Client: Which surface of the target, bacterial free methionine-R-sulfoxide reductase, does this minibinder cover?

The target: MAETLILPATDDRKERYAVLLPQVEALVGSESDAIANMANVAAVLWQAFGFFWTGFYRVVGDTLVLGPFQGPLACTRIGFGKGVCGTAWAERKSQLVPDVEAFPGHIACNSSARSEIVVPVFDTAGNVAAVLDIDSDRPDDFTETDIACLEEWMRKIGRRLL

The starting binder: DSLAERMNRALEDADSAIEFLEEYPQYAEPLLRIYMMRIGRLMAQDPDGELEEELEELMERYARTAEFLLRRAAERLEEEAQ

Folding the sequences together gives this model.
Amino acid sequence: MAETLILPATDDRKERYAVLLPQVEALVGSESDAIANMANVAAVLWQAFGFFWTGFYRVVGDTLVLGPFQGPLACTRIGFGKGVCGTAWAERKSQLVPDVEAFPGHIACNSSARSEIVVPVFDTAGNVAAVLDIDSDRPDDFTETDIACLEEWMRKIGRRLL
Amino acid sequence: DSLAERMNRALEDADSAIEFLEEYPQYAEPLLRIYMMRIGRLMAQDPDGELEEELEELMERYARTAEFLLRRAAERLEEEAQ
Repeated sequence: MAETLILPATDDRKERYAVLLPQVEALVGSESDAIANMANVAAVLWQAFGFFWTGFYRVVGDTLVLGPFQGPLACTRIGFGKGVCGTAWAERKSQLVPDVEAFPGHIACNSSARSEIVVPVFDTAGNVAAVLDIDSDRPDDFTETDIACLEEWMRKIGRRLL
Repeated sequence: DSLAERMNRALEDADSAIEFLEEYPQYAEPLLRIYMMRIGRLMAQDPDGELEEELEELMERYARTAEFLLRRAAERLEEEAQ
């Protein structure tokens, strides 16, 4: 592979998400292993945007279990309805958290995280099978644009991650 | 038009792809990878060839983008020979 995705020169996040998506689709479309694809998607997001932490948690029974990620050490298990990730799982809905300290029941797996976004990955039955979790060490680093773009990513490539 | 909008048109139309590559030649290899993935997906979804026209359009985009790459490689070799 060694081939790199072409990152646009712009700092406009919406444009970066949009230019990267077809390239990521091709990347994950040529690989059948879900873990390999999760690892590459986490790496792409981490490299392209410089986020503090990017990664996945996988639904295993009644718990979210840490999947592939880039960044510092993280919690290995998160309960249903617990923290931002568990809430995204329970509500079946993306979470946009401008200030993690203001989120009720926030689980502080890393003290440097200030803002967070979590986007669920749905299986063919419509259940949440994983969540994409992104943390920033900057407050209020995410907007509805990040949500909309990443929901489109998970809609288009999520099956290659499960 | 934004870069993303122009790239999206390049993914759907061969003439648009060449116009895009004249300005952004670094995207030629990414476009080839995307077209190849889409060709493979379409062939897997349509084993009996019922979507032949769509497949032909994808193959045309691939062929013209590959030709663009070959032409630029030949130009670079001529420049190095100077």

Consultant: It lies over the target's N-terminal stretch, around Ile6, and the following helix, including Val19, Pro22 and Gln23. All structures and outcomes here are computed predictions, with no binding measured.

Client: Take the binder mutations S2D/I34V/M43F. Ser2 grazes target Glu15, Ile34 rests on target Pro22 and Gln23, and Met43 has no stable partner. Does this variant hold on as well?

Consultant: No, it is predicted to hold far less well, with no reliable placement. Shortening Ile34 may weaken central packing, though the three effects cannot be separated.

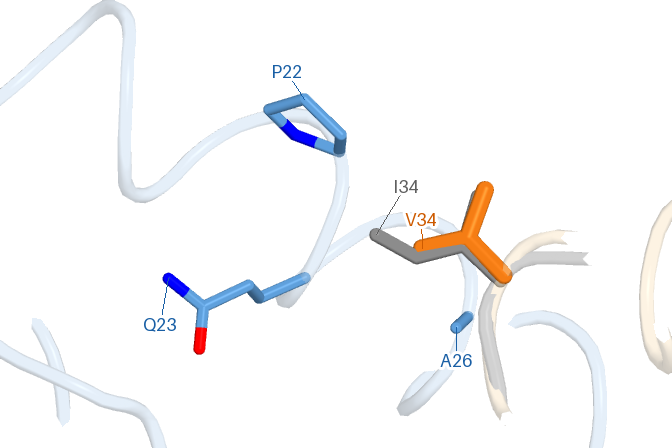
I34V overlaid on the earlier pose near target Pro22, Gln23 and Ala26, with old side chains gray, new ones orange and target residues blue. Here and below, any dashes link polar atoms that lie close in one sampled model; the text counts only contacts that most of the models share.

Client: N8A/R38Q/R41N replaces three residues without lasting target contacts. Is it better, worse or the same?

Consultant: Better, as modelled, so it becomes the parent sequence. The binder shifts: Ala8 meets target Pro22, Gln38 lies against target Ala26 and Ser30, and Asn41 hydrogen-bonds to that serine. Shorter side chains plausibly let the helices settle closer.

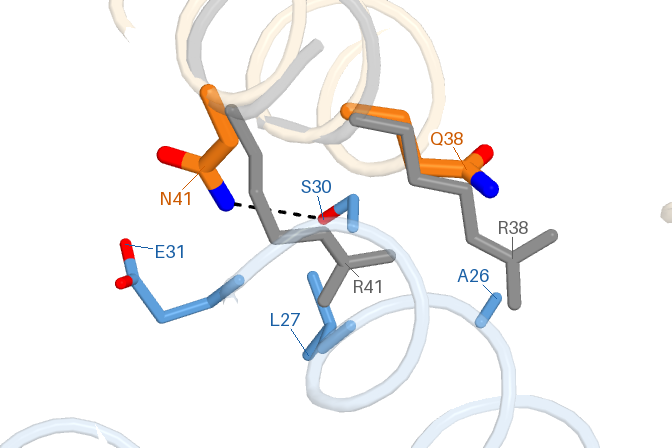
R38Q/R41N near target Ala26 and Ser30, with the old binder overlaid on the new pose.

Client: Estimate the effect of L42V/Q45R. Leu42 touches target Ser30. Gln45 lies against target Glu31 and hydrogen-bonds to the backbone of Ser30 and Ser32, plus Ser32's side chain.

Consultant: It likely impairs binding. Val42 hardly reaches Ser30, and Arg45 retains only the Ser30 backbone bond. Glutamine's amide both donates and accepts hydrogen bonds, which may suit this loop better than arginine, a donor only.

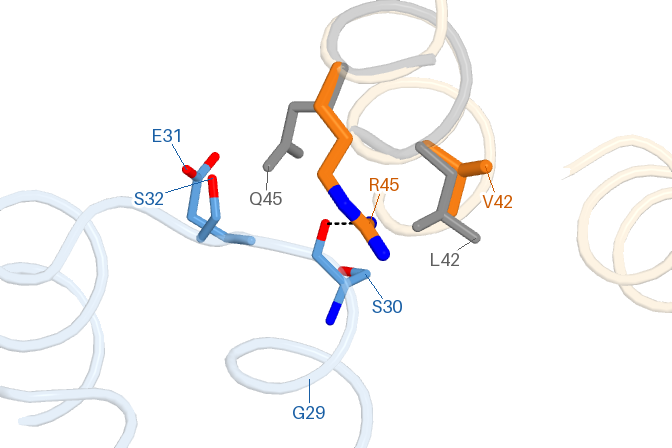
L42V/Q45R beside target Ser30, Glu31 and Ser32.

Client: In M7V/P30G, Met7 starts against target Ile6, Pro22 and Gln23, and Pro30 against Ile6. Is the hold maintained?

Consultant: Yes, and predicted to improve, making this the parent sequence. Val7 keeps Ile6 and Gln23, while Gly30 only skims the target. Less bulk may ease the fit, but no added contact explains the gain.

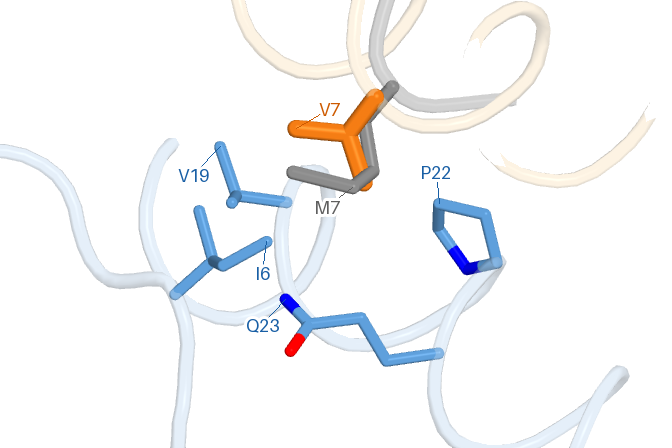
M7V among target Ile6, Val19, Pro22 and Gln23.

Client: How does A4V/Y27E compare? Ala4 sits on target Ala18 and Val19. Tyr27 covers target Ile6 and hydrogen-bonds to Leu7's backbone.

Consultant: Worse, in the prediction. Val4 keeps the same partners, but Glu27 loses the hydrogen bond and puts a charge beside hydrophobic Ile6, a plausible cost.

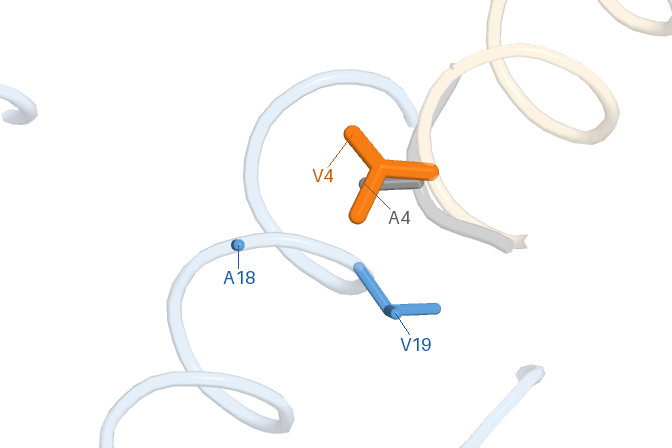
A4V beside target Ala18 and Val19.

Client: What would you expect from L3M/Q38N/Q45L? Leu3 touches target Pro8 and Val19, Gln38 target Ala26 and Ser30, and Gln45 bonds to the Ser30–Ser32 loop.

Consultant: Likely much weaker binding. Met3 loses Pro8, and Asn38 gives up Ala26 while gaining a hydrogen bond to Ser30. Leucine's side chain cannot hydrogen-bond, so Leu45 probably leaves the loop unanchored.

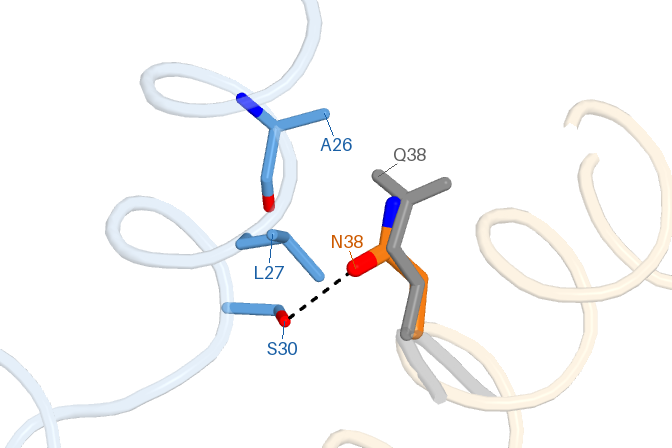
Q38N near target Ala26, Leu27 and Ser30.

Client: A4W/Y27V revisits the alanine on target Ala18 and Val19 and the tyrosine on target Ile6 and Leu7. Does it hold as well?

Consultant: No, the computed hold is far weaker. Trp4 keeps alanine's partners and adds none. Val27 still touches Ile6 but lacks the backbone bond, so losing tyrosine may matter as much as adding bulk.

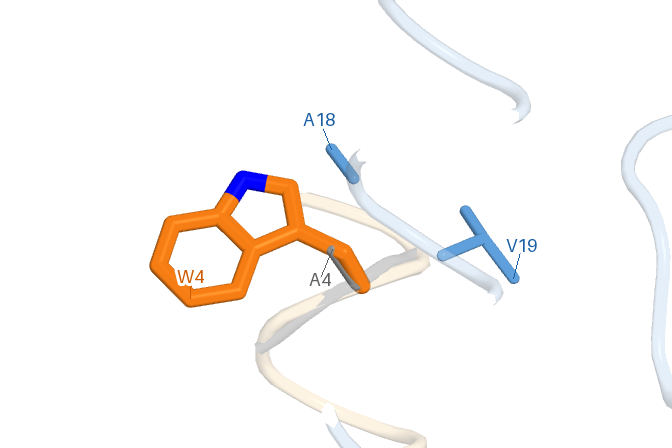
A4W against target Ala18 and Val19.

Client: Is L3F/M37A/L42S better, worse or the same? Leu3 contacts target Pro8 and Val19, Met37 target Leu27, and Leu42 target Ser30.

Consultant: Predicted worse. Phe3 adds Ile6, but Ala37 scarcely reaches Leu27 and Ser42 loses Ser30. Thinner packing along the binder's third helix may outweigh the added contact.

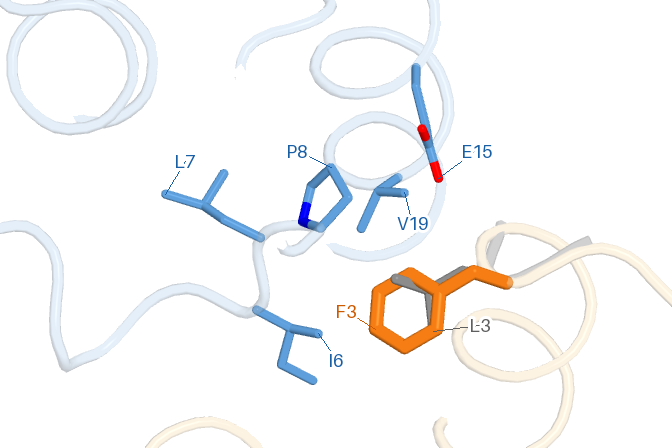
L3F near target Ile6, Pro8 and Val19.

Client: Estimate A8D/L31T/Q38R. Ala8 rests on target Pro22, Leu31 on target Ile6, and Gln38 on target Ala26 and Ser30.

Consultant: It likely impairs binding. Asp8 and Arg38 keep those partners, but Thr31 nearly leaves Ile6, and the binder's Leu11 and Leu42 lose contacts. More polar residues probably suit this largely nonpolar surface poorly.

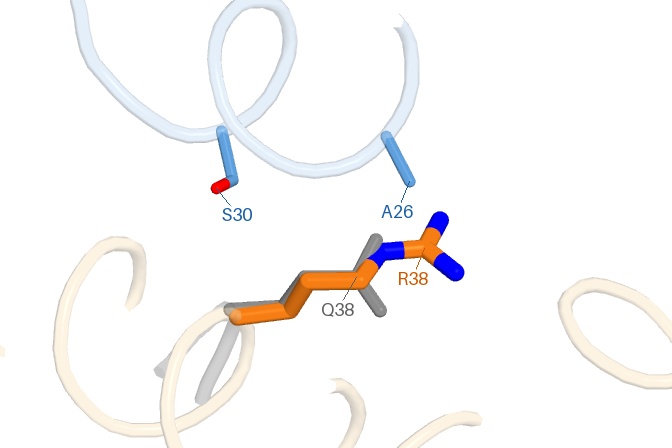
Q38R beside target Ala26 and Ser30.

Client: Y27L/Q45K replaces the residues bonded to target Leu7 and the Ser30–Ser32 loop. Does the binder keep its hold?

Consultant: No, it is predicted to hold much less well. Leu27 of the binder only brushes Ile6, and Lys45 only brushes the loop. Losing hydrogen bonds at both sites is the likely cause.

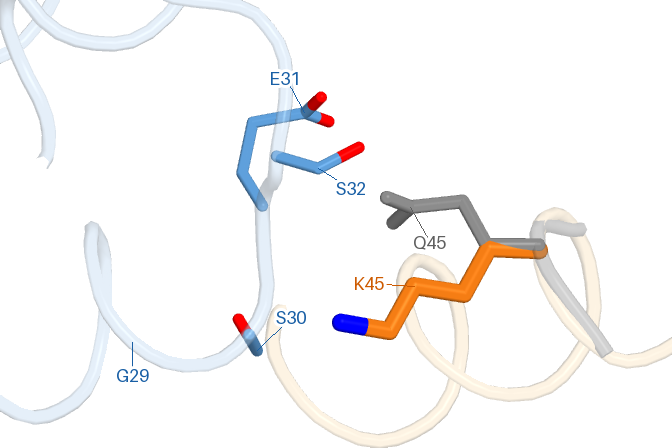
Q45K near target Gly29, Ser30, Glu31 and Ser32.

Client: Where does L3I/Q45H stand, changing the leucine on target Pro8 and Val19 and that same loop-binding glutamine?

Consultant: Worse, as computed. Ile3 loses Pro8, and the binder's Tyr27 loses its backbone bond. His45 hydrogen-bonds to Glu31 and Ser32 but misses the backbone bonds glutamine makes, suggesting that polarity alone is insufficient.

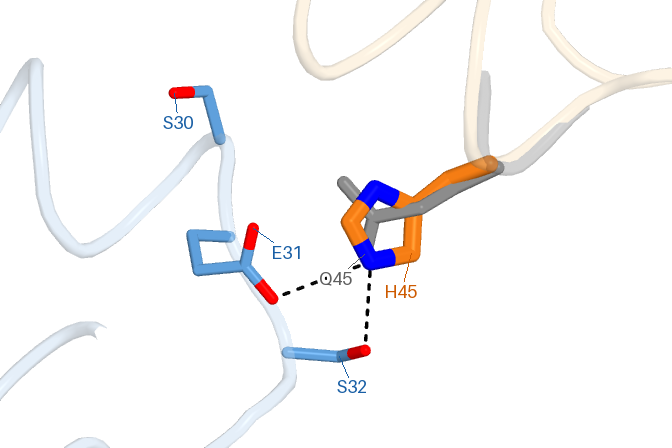
Q45H beside target Ser30, Glu31 and Ser32.

Client: Estimate A4D/L31I/L42F. Ala4 contacts target Ala18 and Val19, Leu31 target Ile6, and Leu42 target Ser30.

Consultant: It likely maintains binding, and the parent sequence stays. All three keep their partners. Positions 31 and 42 seem to accept other sizeable hydrophobic residues, and position 4 evidently need not be alanine.

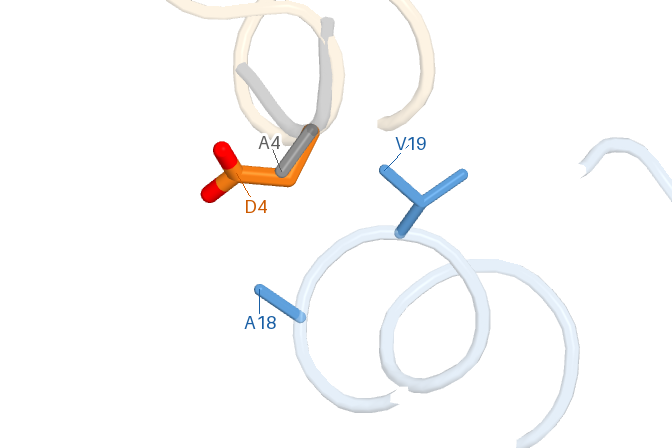
A4D next to target Ala18 and Val19.

Client: Does A4L/Q45N hold on as well? It alters the alanine on target Ala18 and Val19, and the glutamine on the Ser30–Ser32 loop.

Consultant: No, the prediction is far worse, with no trustworthy pose. Asparagine may be too short for the loop, or leucine may crowd the target helix, but there are no contacts to judge by.

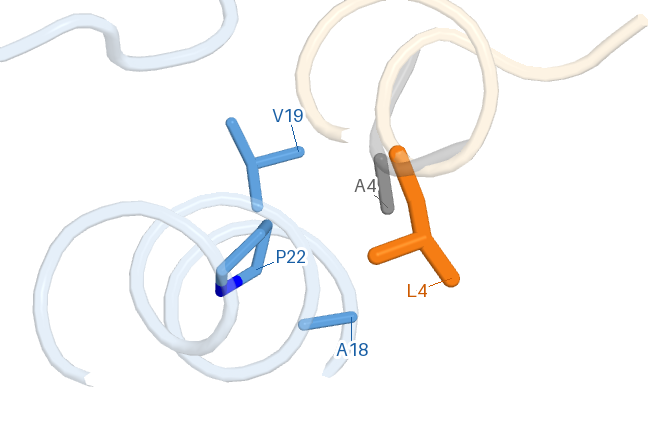
A4L near target Ala18, Val19 and Pro22.

Client: Is I18M/R33H/G40D better, worse or the same? Arg33 touches target Thr4, while Ile18 and Gly40 have no regular partner.

Consultant: Predicted better, and it becomes the parent sequence. His33 still touches Thr4, and Met18 and Asp40 form no stable contact, so the interface does not explain the gain.

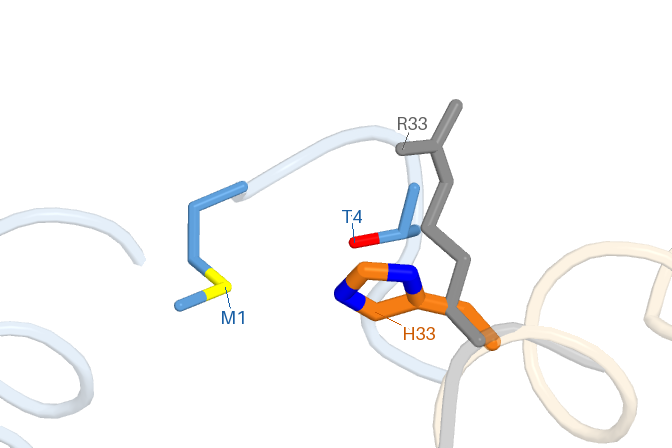
R33H near target Met1 and Thr4.

Client: Estimate M37I/M43E/Q45R. Met37 lies on target Leu27, Met43 has no steady partner, and Gln45 bonds to the Ser30–Ser32 loop.

Consultant: It likely impairs binding. Ile37 keeps Leu27, and Glu43 gains nothing. Arg45 again keeps only the Ser30 backbone bond, and here approaches target Arg160, where like charges may repel.

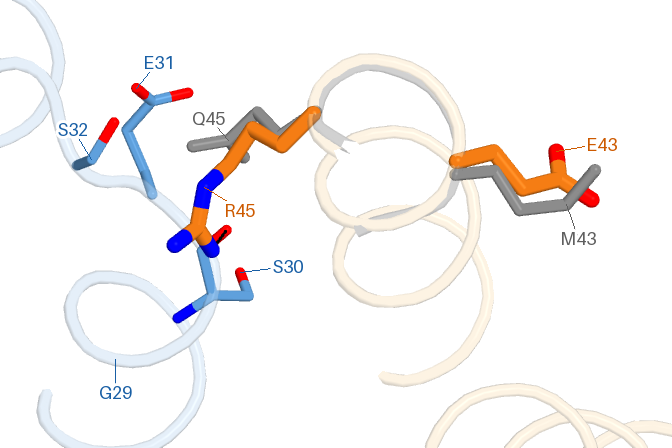
Q45R/M43E with target Gly29, Ser30, Glu31 and Ser32.

Client: V7W/A8R/L11E changes three residues on target Pro22. Val7 and Leu11 also touch Gln23, and Val7 reaches Ile6. Does it hold as well?

Consultant: No, it is predicted to hold far less well, and no dependable pose emerges. A bulky ring and two charges probably disrupt the close packing around Pro22.

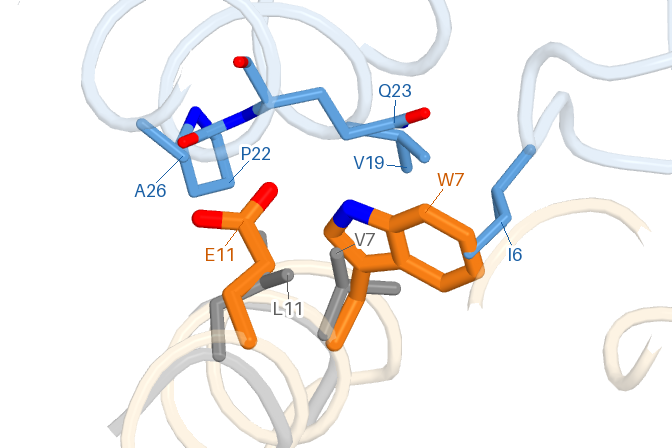
V7W/L11E overlaid on the earlier pose near target Ile6, Pro22 and Gln23.

Client: Which design is best overall?

Consultant: The one combining N8A/R38Q/R41N, M7V/P30G and I18M/R33H/G40D. It is predicted to bind far better than the start, with a confidently modelled interface.

Its sequence: DSLAERVARALEDADSAMEFLEEYPQYAEGLLHIYMMQIDNLMAQDPDGELEEELEELMERYARTAEFLLRRAAERLEEEAQ

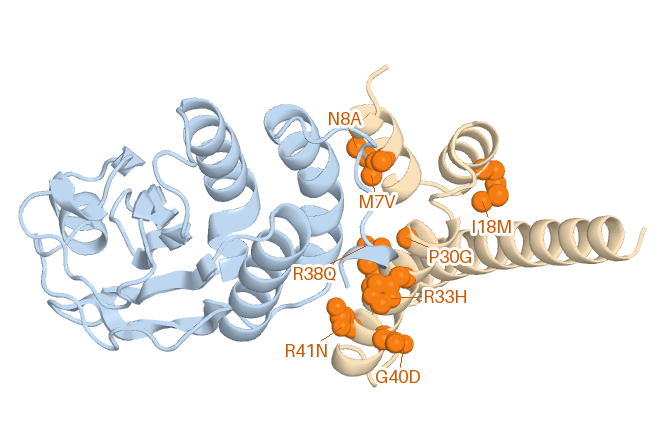
The final complex, with the target pale blue, the binder pale orange and side chains that differ from the start as orange spheres.

Client: What does this target want from a binder?

Consultant: The mutations came in groups, so individual preferences are inferences. The predictions favor compact nonpolar residues on the binder's first helix: Leu3, Ala4, Val7, Ala8 and Leu11 cover target Pro8 and the helix from Ala18 to Gln23. They favor Tyr27 for covering target Ile6 while bonding to Leu7's backbone, and substantial hydrophobic side chains at binder positions 31, 34, 37 and 42.

Around target Ser30 to Ser32, they favor neutral amides: Gln38, Asn41 and especially Gln45. Every variant replacing Gln45 or Tyr27 fares worse in the predictions. They also argue against crowding target Pro22 with bulk and charge, or trimming the third helix's hydrophobic contacts.